Biochemist: The target is a C-type lectin domain-containing protein: FSLKKFFSFHVLVLALNGKIIEVGEKILASNGKEVDFASALESCEEAGGTLATPTNEEENKAILGIVKQYNRYAYLGIKESETSGQFTYMNGMPLNYTNWHPREPNGKGTEKCVEMYTDGRWNDKRCNLYRLMICEF

The starting design is a 92-residue minibinder: SDELLKKLIKKQLEGQVLLEGMKKEFEKRMKKKGVSIDEIVEELFKEVKKFQAKVQKLKEKGEDTEENIQKVVEEAQEKLLEVLEDMLFKKN

Here is the predicted structure of the unmutated complex.
């Protein structure tokens, strides 16, 4: 039995060269890397967390603080559901807070991921682009 | 802050234990070794601080390239695993 096969501290080293911020009961962390959605989600989950997911205005502002510091759009932990066609949290629950840019989402069926702009508003986007990775814990 | 970093270490460790389905084994090992989660977090924190200092030295020399940062990340990964394994799994 070896822990080396099962544990990843790569996101923990975000504190070595990255940003950490507390909001409510959550800790947000980023190392400034831009990756596709699947890589971002996998990295955050391997570290014991998930993608940063704003569920209220306070959390949205906290995530925006990191987005502004890096001056990079970021993927959020929100995706278009294959079964309902609606945007949901990663656990499939319906959104209870949104901050869409005016006229968004507008790419239903093709832009199934969500990014945060540098003003804190959301846009639906393709999942294979490279965006800032922010994890929550 | 140091307190925020310790909170992050604890949340990451607890989340990974749940992700890997090792909660019962982890708790069993802590009981056998007489160590608490906070003691584990403290020892991991001490190592993270050393690697933070290493990154800071790279920045001061202008040597904080992506390659060099990745080398520090991999070294930290290996050391933190060694600490965790030593505290919970190695024989005395």
């Amino acid at each position: 039995f070896s822990l080396k096969k099962f544990f990843s501290f790569h996101v923990l080293v975000l504190a070595l060269n990255g940003k950490i911020i507390e909001v409510g009961e959550k800790i947000l962390a980023s190392n400034g890397k831009e990756v596709d959605f699947a890589s971002a989600l996998e990295s955050c989950e391997e570290a014991g967390g998930t993608l940063a997911t704003p569920t209220n205005e306070e959390e949205n502002k906290a995530i925006l603080g990191i987005v502004k510091q890096y001056n990079r759009y970021a993927y959020l932990g929100i995706k278009e559901s294959e079964t309902s066609g609606q945007f949901t949290y990663m656990n499939g629950m319906p959104l209870n807070y949104t901050n869409w840019h005016p006229r968004e989402p507008n790419g239903k069926g093709t832009e199934k991921c969500v990014e945060m702009y540098t003003d804190g508003r959301w846009n639906d986007k393709r999942c294979n682009l490279y965006r800032l990775m922010i994890c929550e814990f | 802050s140091d307190e925020l970093l310790k909170k992050l270490i604890k949340k990451q460790l607890e989340g990974q234990v749940l992700l890997e389905g090792m909660k019962k084994e982890f708790e069993k090992r802590m009981k056998k070794k007489g160590v608490s989660i906070d003691e584990i977090v403290e020892e991991l924190f001490k190592e993270v601080k050393k690697f933070q200092a290493k990154v800071q030295k790279l920045k001061e020399k202008g040597e904080d390239t992506e390659e060099n940062i990745q080398k520090v990340v991999e070294e930290a990964q290996e050391k933190l695993l060694e600490v965790l394994e030593d505290m919970l799994f190695k024989k005395n």

Where do they meet?

Structural biologist: Binder helix 1 lies against target Leu12, Ile20, Ile27 and Phe137, and reaches Phe7 and the backbone around Ala47. Helices 2 to 4 cover much of the target's largely hydrophobic stretch from Phe1 to Asn17. All structures and binding effects here are computed, so experiments might show something different.

Biochemist: What does Glu20Lys do in binder helix 1?

Structural biologist: It is computed to be favorable and gives us our working design. Both side chains rest on target Phe6, and binder Gln16 loses a hydrogen bond to target Glu46's backbone. A positive charge may suit the neighborhood of that acidic residue.

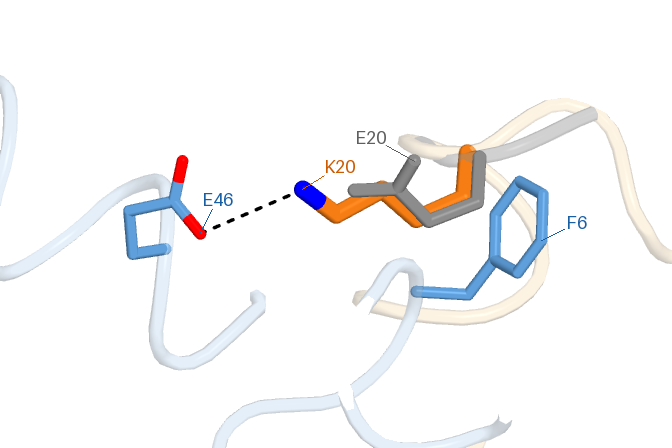
Glu20Lys near target Phe6 and Glu46, with the old side chain gray, the new one orange and target residues blue. In every panel, a dashed line is a polar contact in that particular model; the discussion ignores those that don't recur across predictions.

Biochemist: And Gln12Met, in the same helix?

Structural biologist: The prediction is neutral, so it is not kept. Methionine retains target Phe137 and adds Val11 and Leu14. However, binder Leu13 and Gln16 shift from target Phe7 to Phe6, and Gln16 trades its backbone partner Ser8 for Glu46, perhaps offsetting the gain.

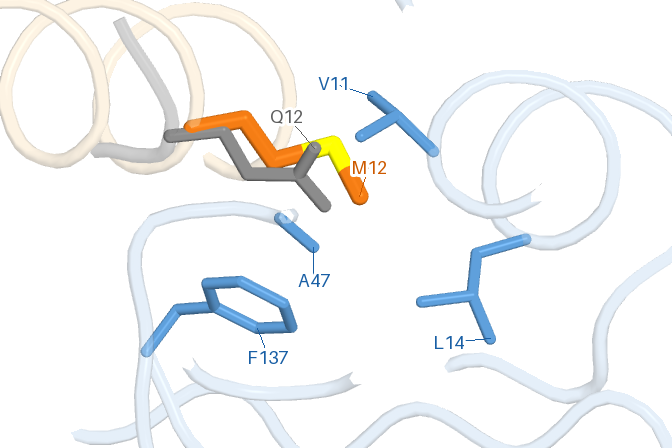
Gln12Met with target Val11, Leu14 and Phe137.

Biochemist: What about Gln77Glu in helix 4?

Structural biologist: It is computed to be neutral, and glutamine stays. Packing moves from target Ser8 and Phe9 to His10, but the hydrogen bond to Phe9's backbone survives, which may be why the charge is tolerated.

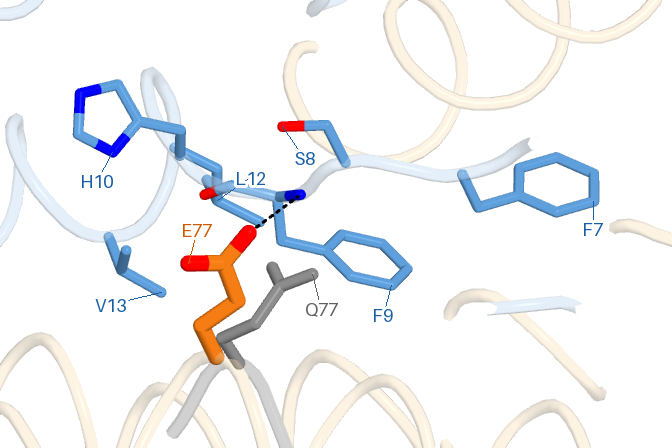
Gln77Glu with target Ser8, Phe9 and His10.

Biochemist: How does the neighboring Ala76Leu fare?

Structural biologist: This mutation is computed to be unfavorable. Alanine only grazes target Leu16, whereas leucine presses against Val13, and binder Leu4 loses target Ile21. The added bulk may shift how the binder sits.

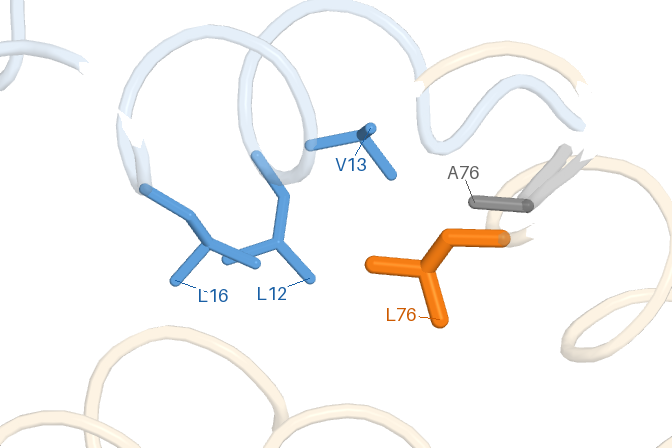
Ala76Leu with target Val13 and Leu16.

Biochemist: And Gln52Glu in helix 3?

Structural biologist: Computed to be favorable, it joins Lys20 in the working design. Glutamate stays against target Leu16 but gives up glutamine's hydrogen bond to the Ala15 backbone. The contacts do not explain the gain.

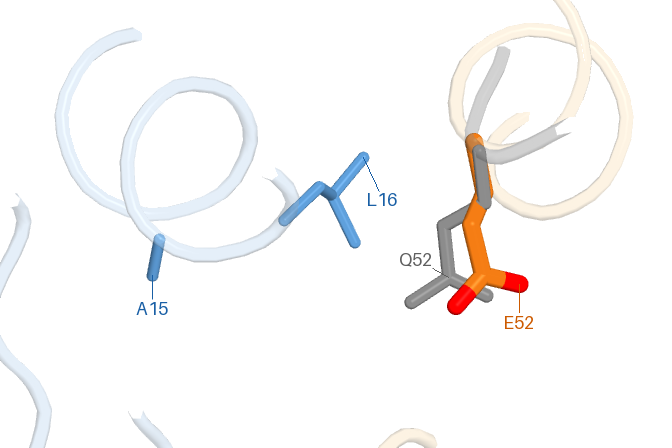
Gln52Glu with target Ala15 and Leu16.

Biochemist: What happens with Gln16Lys in helix 1?

Structural biologist: Against the updated working design, it is computed to be unfavorable. Glutamine touches target Phe7, Glu46 and Ala47 and hydrogen-bonds to the backbone of Ser8 and Ala47. Lysine keeps only the Glu46 contact. An amide both donates and accepts hydrogen bonds, which lysine's charged tip cannot do.

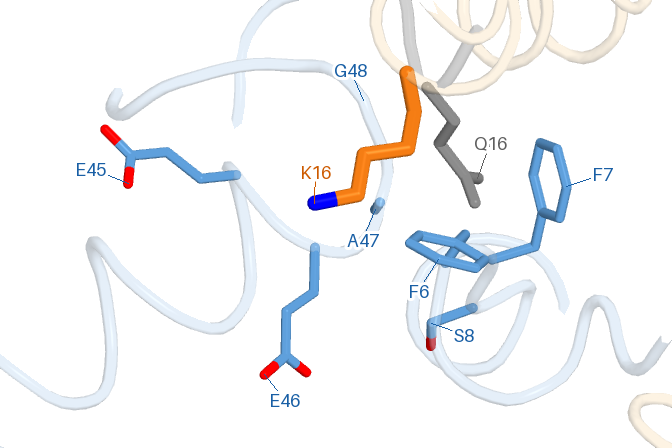
Gln16Lys with target Phe7, Ser8, Glu46 and Ala47.

Biochemist: And Gln16His?

Structural biologist: That too is computed to be unfavorable. Histidine keeps those backbone bonds and adds others to target Phe6 and Glu46. Yet binder Gln12 loses target Leu12, and binder Lys20 loses its bond to Phe6's backbone, as also happens with lysine. Fitting the ring may come at its neighbors' expense.

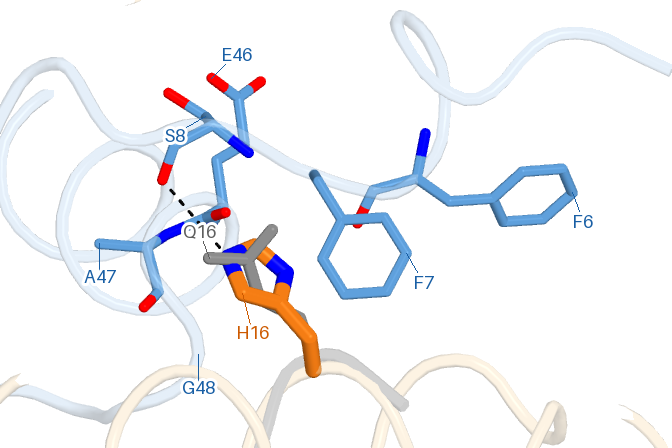
Gln16His with target Phe6, Ser8, Glu46 and Ala47.

Biochemist: What does Ile69Thr do in helix 4?

Structural biologist: The computed effect is unfavorable. Either residue only brushes target Leu14 and Asn17, so the contacts offer no clear cause. Isoleucine may help the binder's own helices pack together.

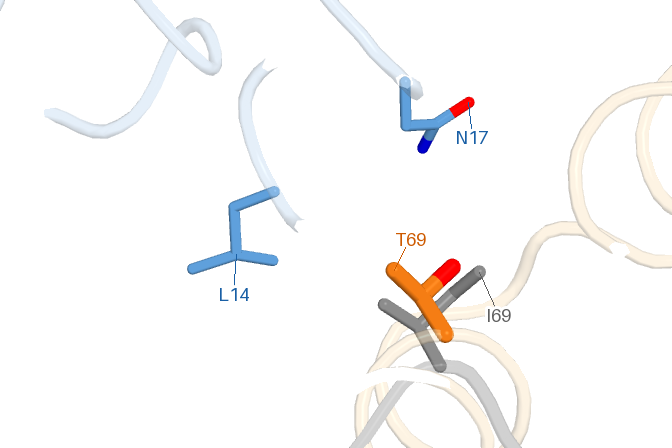
Ile69Thr with target Leu14 and Asn17.

Biochemist: How about Gln77Met?

Structural biologist: It is computed to be unfavorable. Methionine lies against target Phe9 and His10 but loses glutamine's hydrogen bonds to the Phe7 and Phe9 backbone. Binder Gln16 and Lys20 also lose backbone bonds. Since glutamate is tolerated, this position seems to need a polar tip.

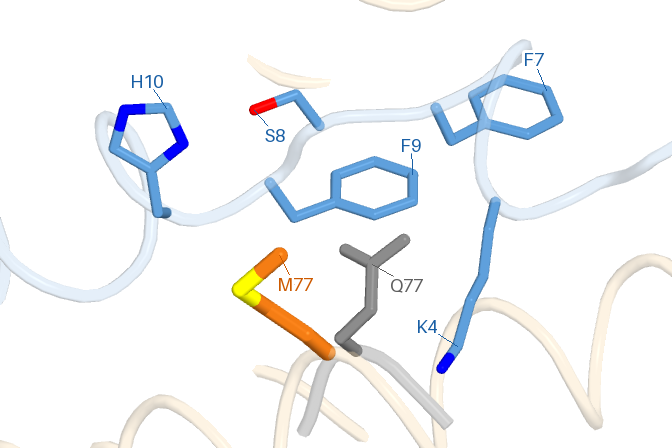
Gln77Met with target Phe7, Phe9 and His10.

Biochemist: And Ile69Lys?

Structural biologist: Lysine here is computed to be unfavorable. It only skims target Asn17, while binder Leu4 and Glu52 lose target Ile21 and Leu16, respectively. Together with threonine, this suggests a preference for a hydrophobic side chain despite little direct contact.

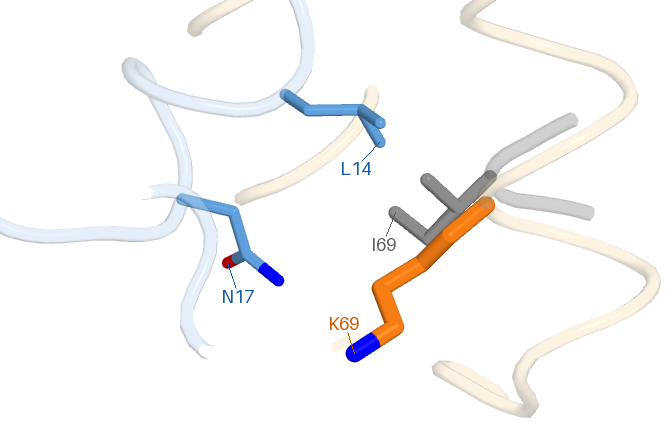
Ile69Lys with target Leu14 and Asn17.

Biochemist: What comes of Gly15Ala in helix 1?

Structural biologist: The prediction is unfavorable. The new methyl group meets target Gly48, which glycine hardly reaches, but binder Leu5 loses target Leu16, and binder Leu8 and Ile9 lose target Leu12. Even this small addition may lever the helix off its hydrophobic patch.

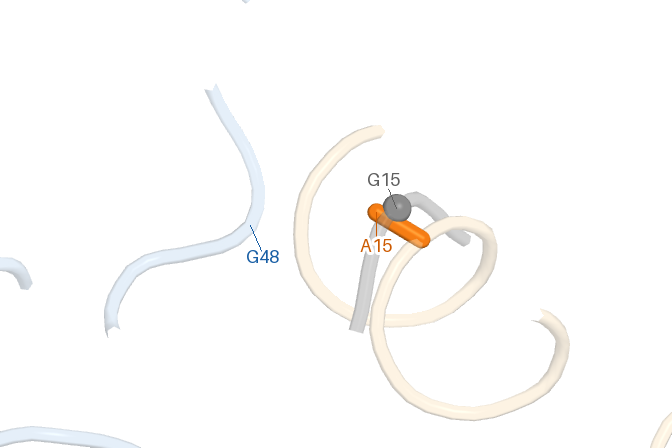
Gly15Ala with target Gly48.

Biochemist: And Leu80Met in helix 4?

Structural biologist: That swap is computed to be unfavorable. Leucine sits against target Phe9, whereas methionine reaches Phe7 and Leu12. Helix 3 gains contacts, but binder Leu4, Leu5 and Leu8 lose some, suggesting that shape matters as well as hydrophobicity.

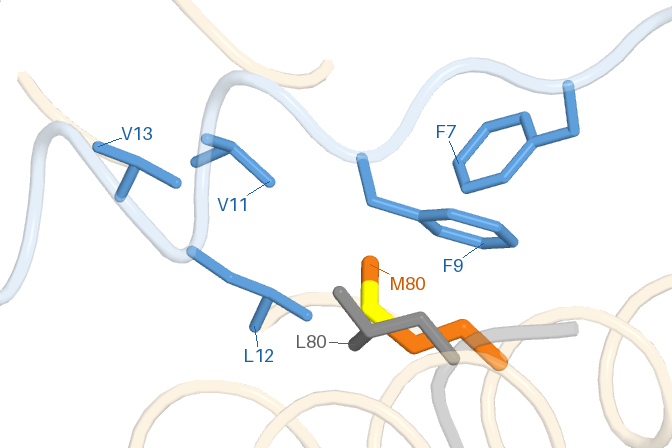
Leu80Met with target Phe7, Phe9 and Leu12.

Biochemist: What about Ile9Arg in helix 1?

Structural biologist: It is computed to be strongly unfavorable. Isoleucine rests on target Leu12, while the arginine variant cannot be placed reliably on the target. A long, charged side chain probably fits poorly in this hydrophobic patch.

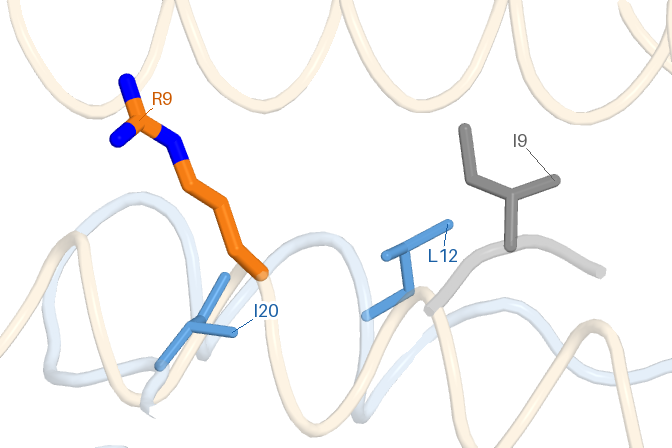
Ile9Arg laid onto the working design's pose, with target Leu12 and Ile20.

Biochemist: How does Gln16Leu compare?

Structural biologist: Leucine is computed to be unfavorable. It touches target Phe7, Ala47 and Gly48, but its side chain cannot make glutamine's hydrogen bonds. New contacts between binder Gln12 and target Ala47 apparently do not compensate.

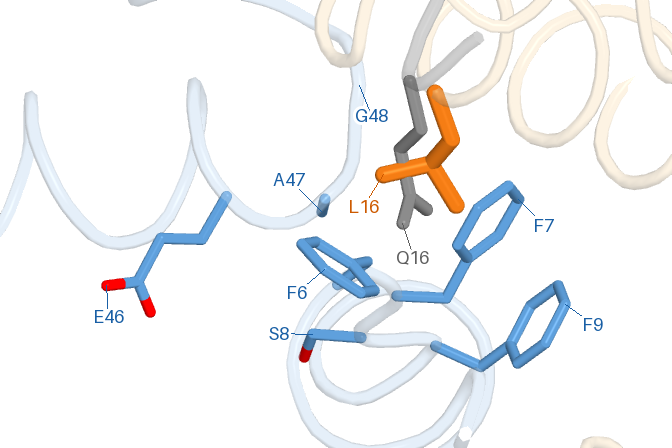
Gln16Leu with target Phe7, Ser8, Ala47 and Gly48.

Biochemist: And Leu80Val?

Structural biologist: This trial also comes out unfavorable in the predictions. The shorter valine loses target Phe9 and finds no lasting partner. As with methionine, binder Leu4, Leu5 and Leu8 lose contacts, so leucine's fit may help seat the whole binder.

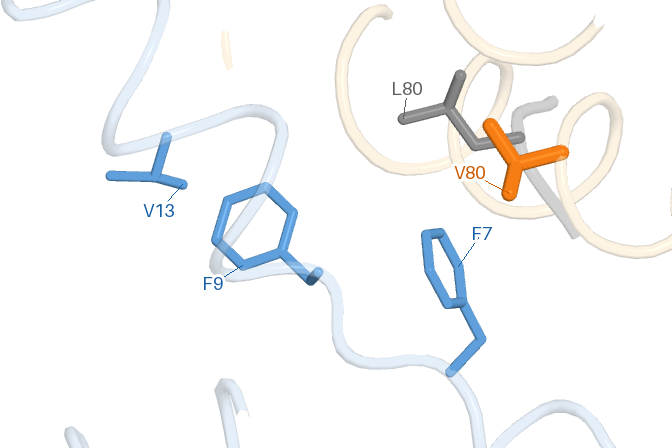
Leu80Val with target Phe7, Phe9 and Val13.

Biochemist: What does Gln16Arg do?

Structural biologist: It is computed to be unfavorable. Arginine bonds to the target backbone at Phe6 and Glu45 instead of Ser8 and Ala47. Binder Ile9 and Gln12 lose target Leu12, and binder Lys20 loses its Phe6 bond. Glutamine's size and amide together seem to suit this spot.

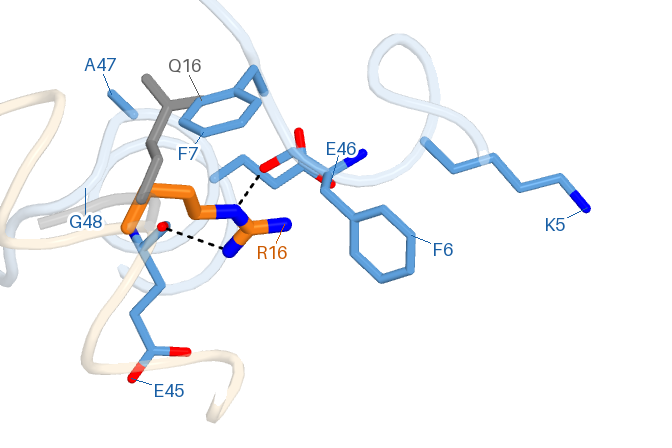
Gln16Arg with target Phe6, Phe7, Glu45 and Glu46.

Biochemist: What about Gln12Met, now with Glu52 in the binder?

Structural biologist: Here it is computed to be favorable, and it enters the working design. Methionine keeps glutamine's contacts with target Leu12 and Phe137 and adds Val11, while binder Lys11 gains a hydrogen bond to Phe137's backbone. A nonpolar side chain suits these partners, and this time the neighboring contacts with target Phe7 survive, which may explain the different outcome.

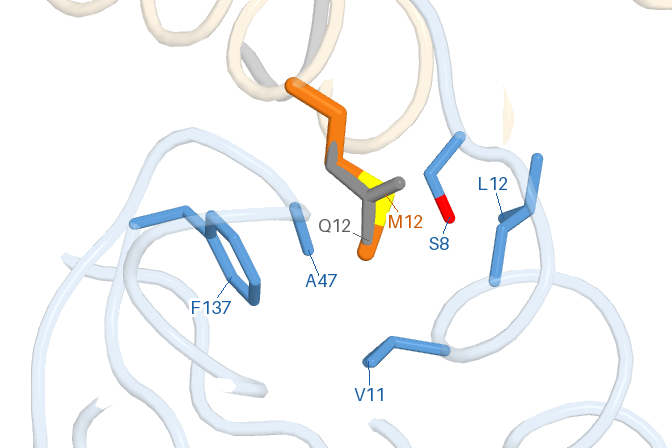
Gln12Met with target Val11, Leu12 and Phe137.

Biochemist: And Met22Thr in helix 2?

Structural biologist: The computed effect is neutral, so methionine stays. Threonine gives up target Phe1, Phe6 and Phe7, while binder Leu13 gains target Phe9 and binder Leu19 loses target Gly48. Methionine's aromatic contacts may matter less than they appear to.

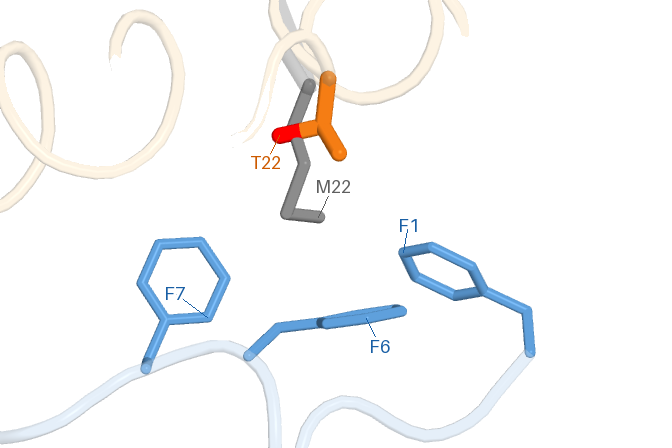
Met22Thr with target Phe1, Phe6 and Phe7.

Biochemist: How does Gln16Lys fare alongside binder Met12?

Structural biologist: Again it is computed to be unfavorable. Lysine bonds to the target backbone at Phe6 and Glu46 rather than Ser8 and Ala47. Despite gains elsewhere, binder Met12 loses target Val11, binder Val17 loses target Phe7, and binder Lys11 loses its Phe137 bond.

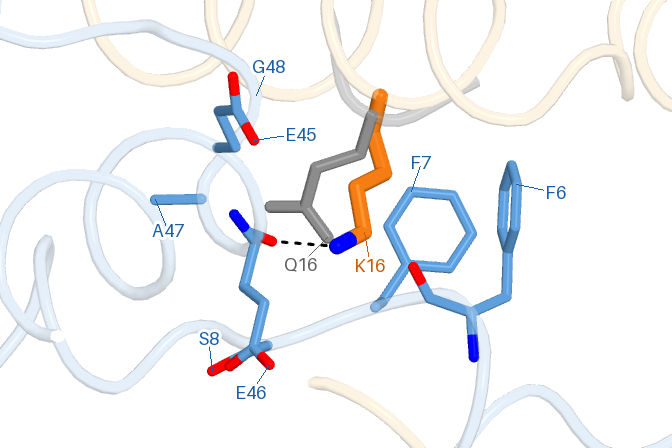
Gln16Lys with target Phe6, Ser8, Glu46 and Ala47.

Biochemist: Which design is best overall?

Structural biologist: Glu20Lys + Gln52Glu + Gln12Met is computed to be far more favorable than the start, with a confidently predicted interface: SDELLKKLIKKMLEGQVLLKGMKKEFEKRMKKKGVSIDEIVEELFKEVKKFEAKVQKLKEKGEDTEENIQKVVEEAQEKLLEVLEDMLFKKN

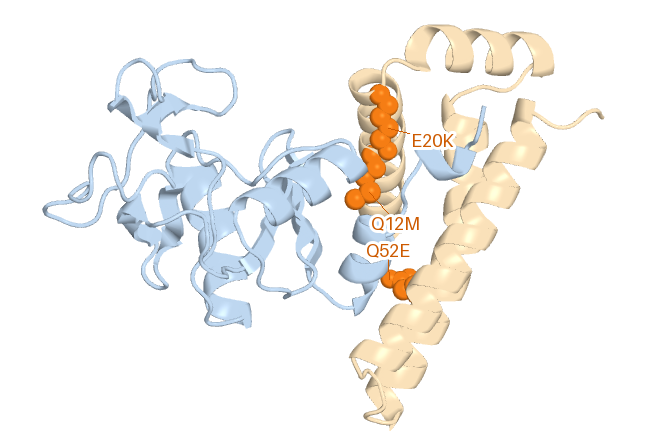
The final complex, with the target pale blue, the binder pale orange and the side chains changed by Glu20Lys + Gln52Glu + Gln12Met as orange spheres.

Biochemist: So what does this target want from a binder?

Structural biologist: The predictions favor a closely fitted hydrophobic surface, with polar groups placed to meet the target's backbone. Binder Leu4, Leu8, Ile9 and Met12 cover the patch around target Leu12, Ile20 and Phe137, although methionine helps only in the trial with Glu52 present. Binder Leu80, Leu81 and Leu84 cover the region of target Phe7 and Phe9.

For backbone hydrogen bonds, binder position 16 prefers glutamine to every replacement tried, and position 77 accepts glutamine or glutamate. Lysine is favored at 20, glutamate at 52 and isoleucine at 69, while 22 tolerates threonine.

The predictions argue against extra bulk at 15 and 76, reshaping Leu80, losing the polar tip at 77 and, above all, arginine at 9. They also caution that a mutation can gain contacts locally and still be unfavorable, often while loosening helix 1 elsewhere.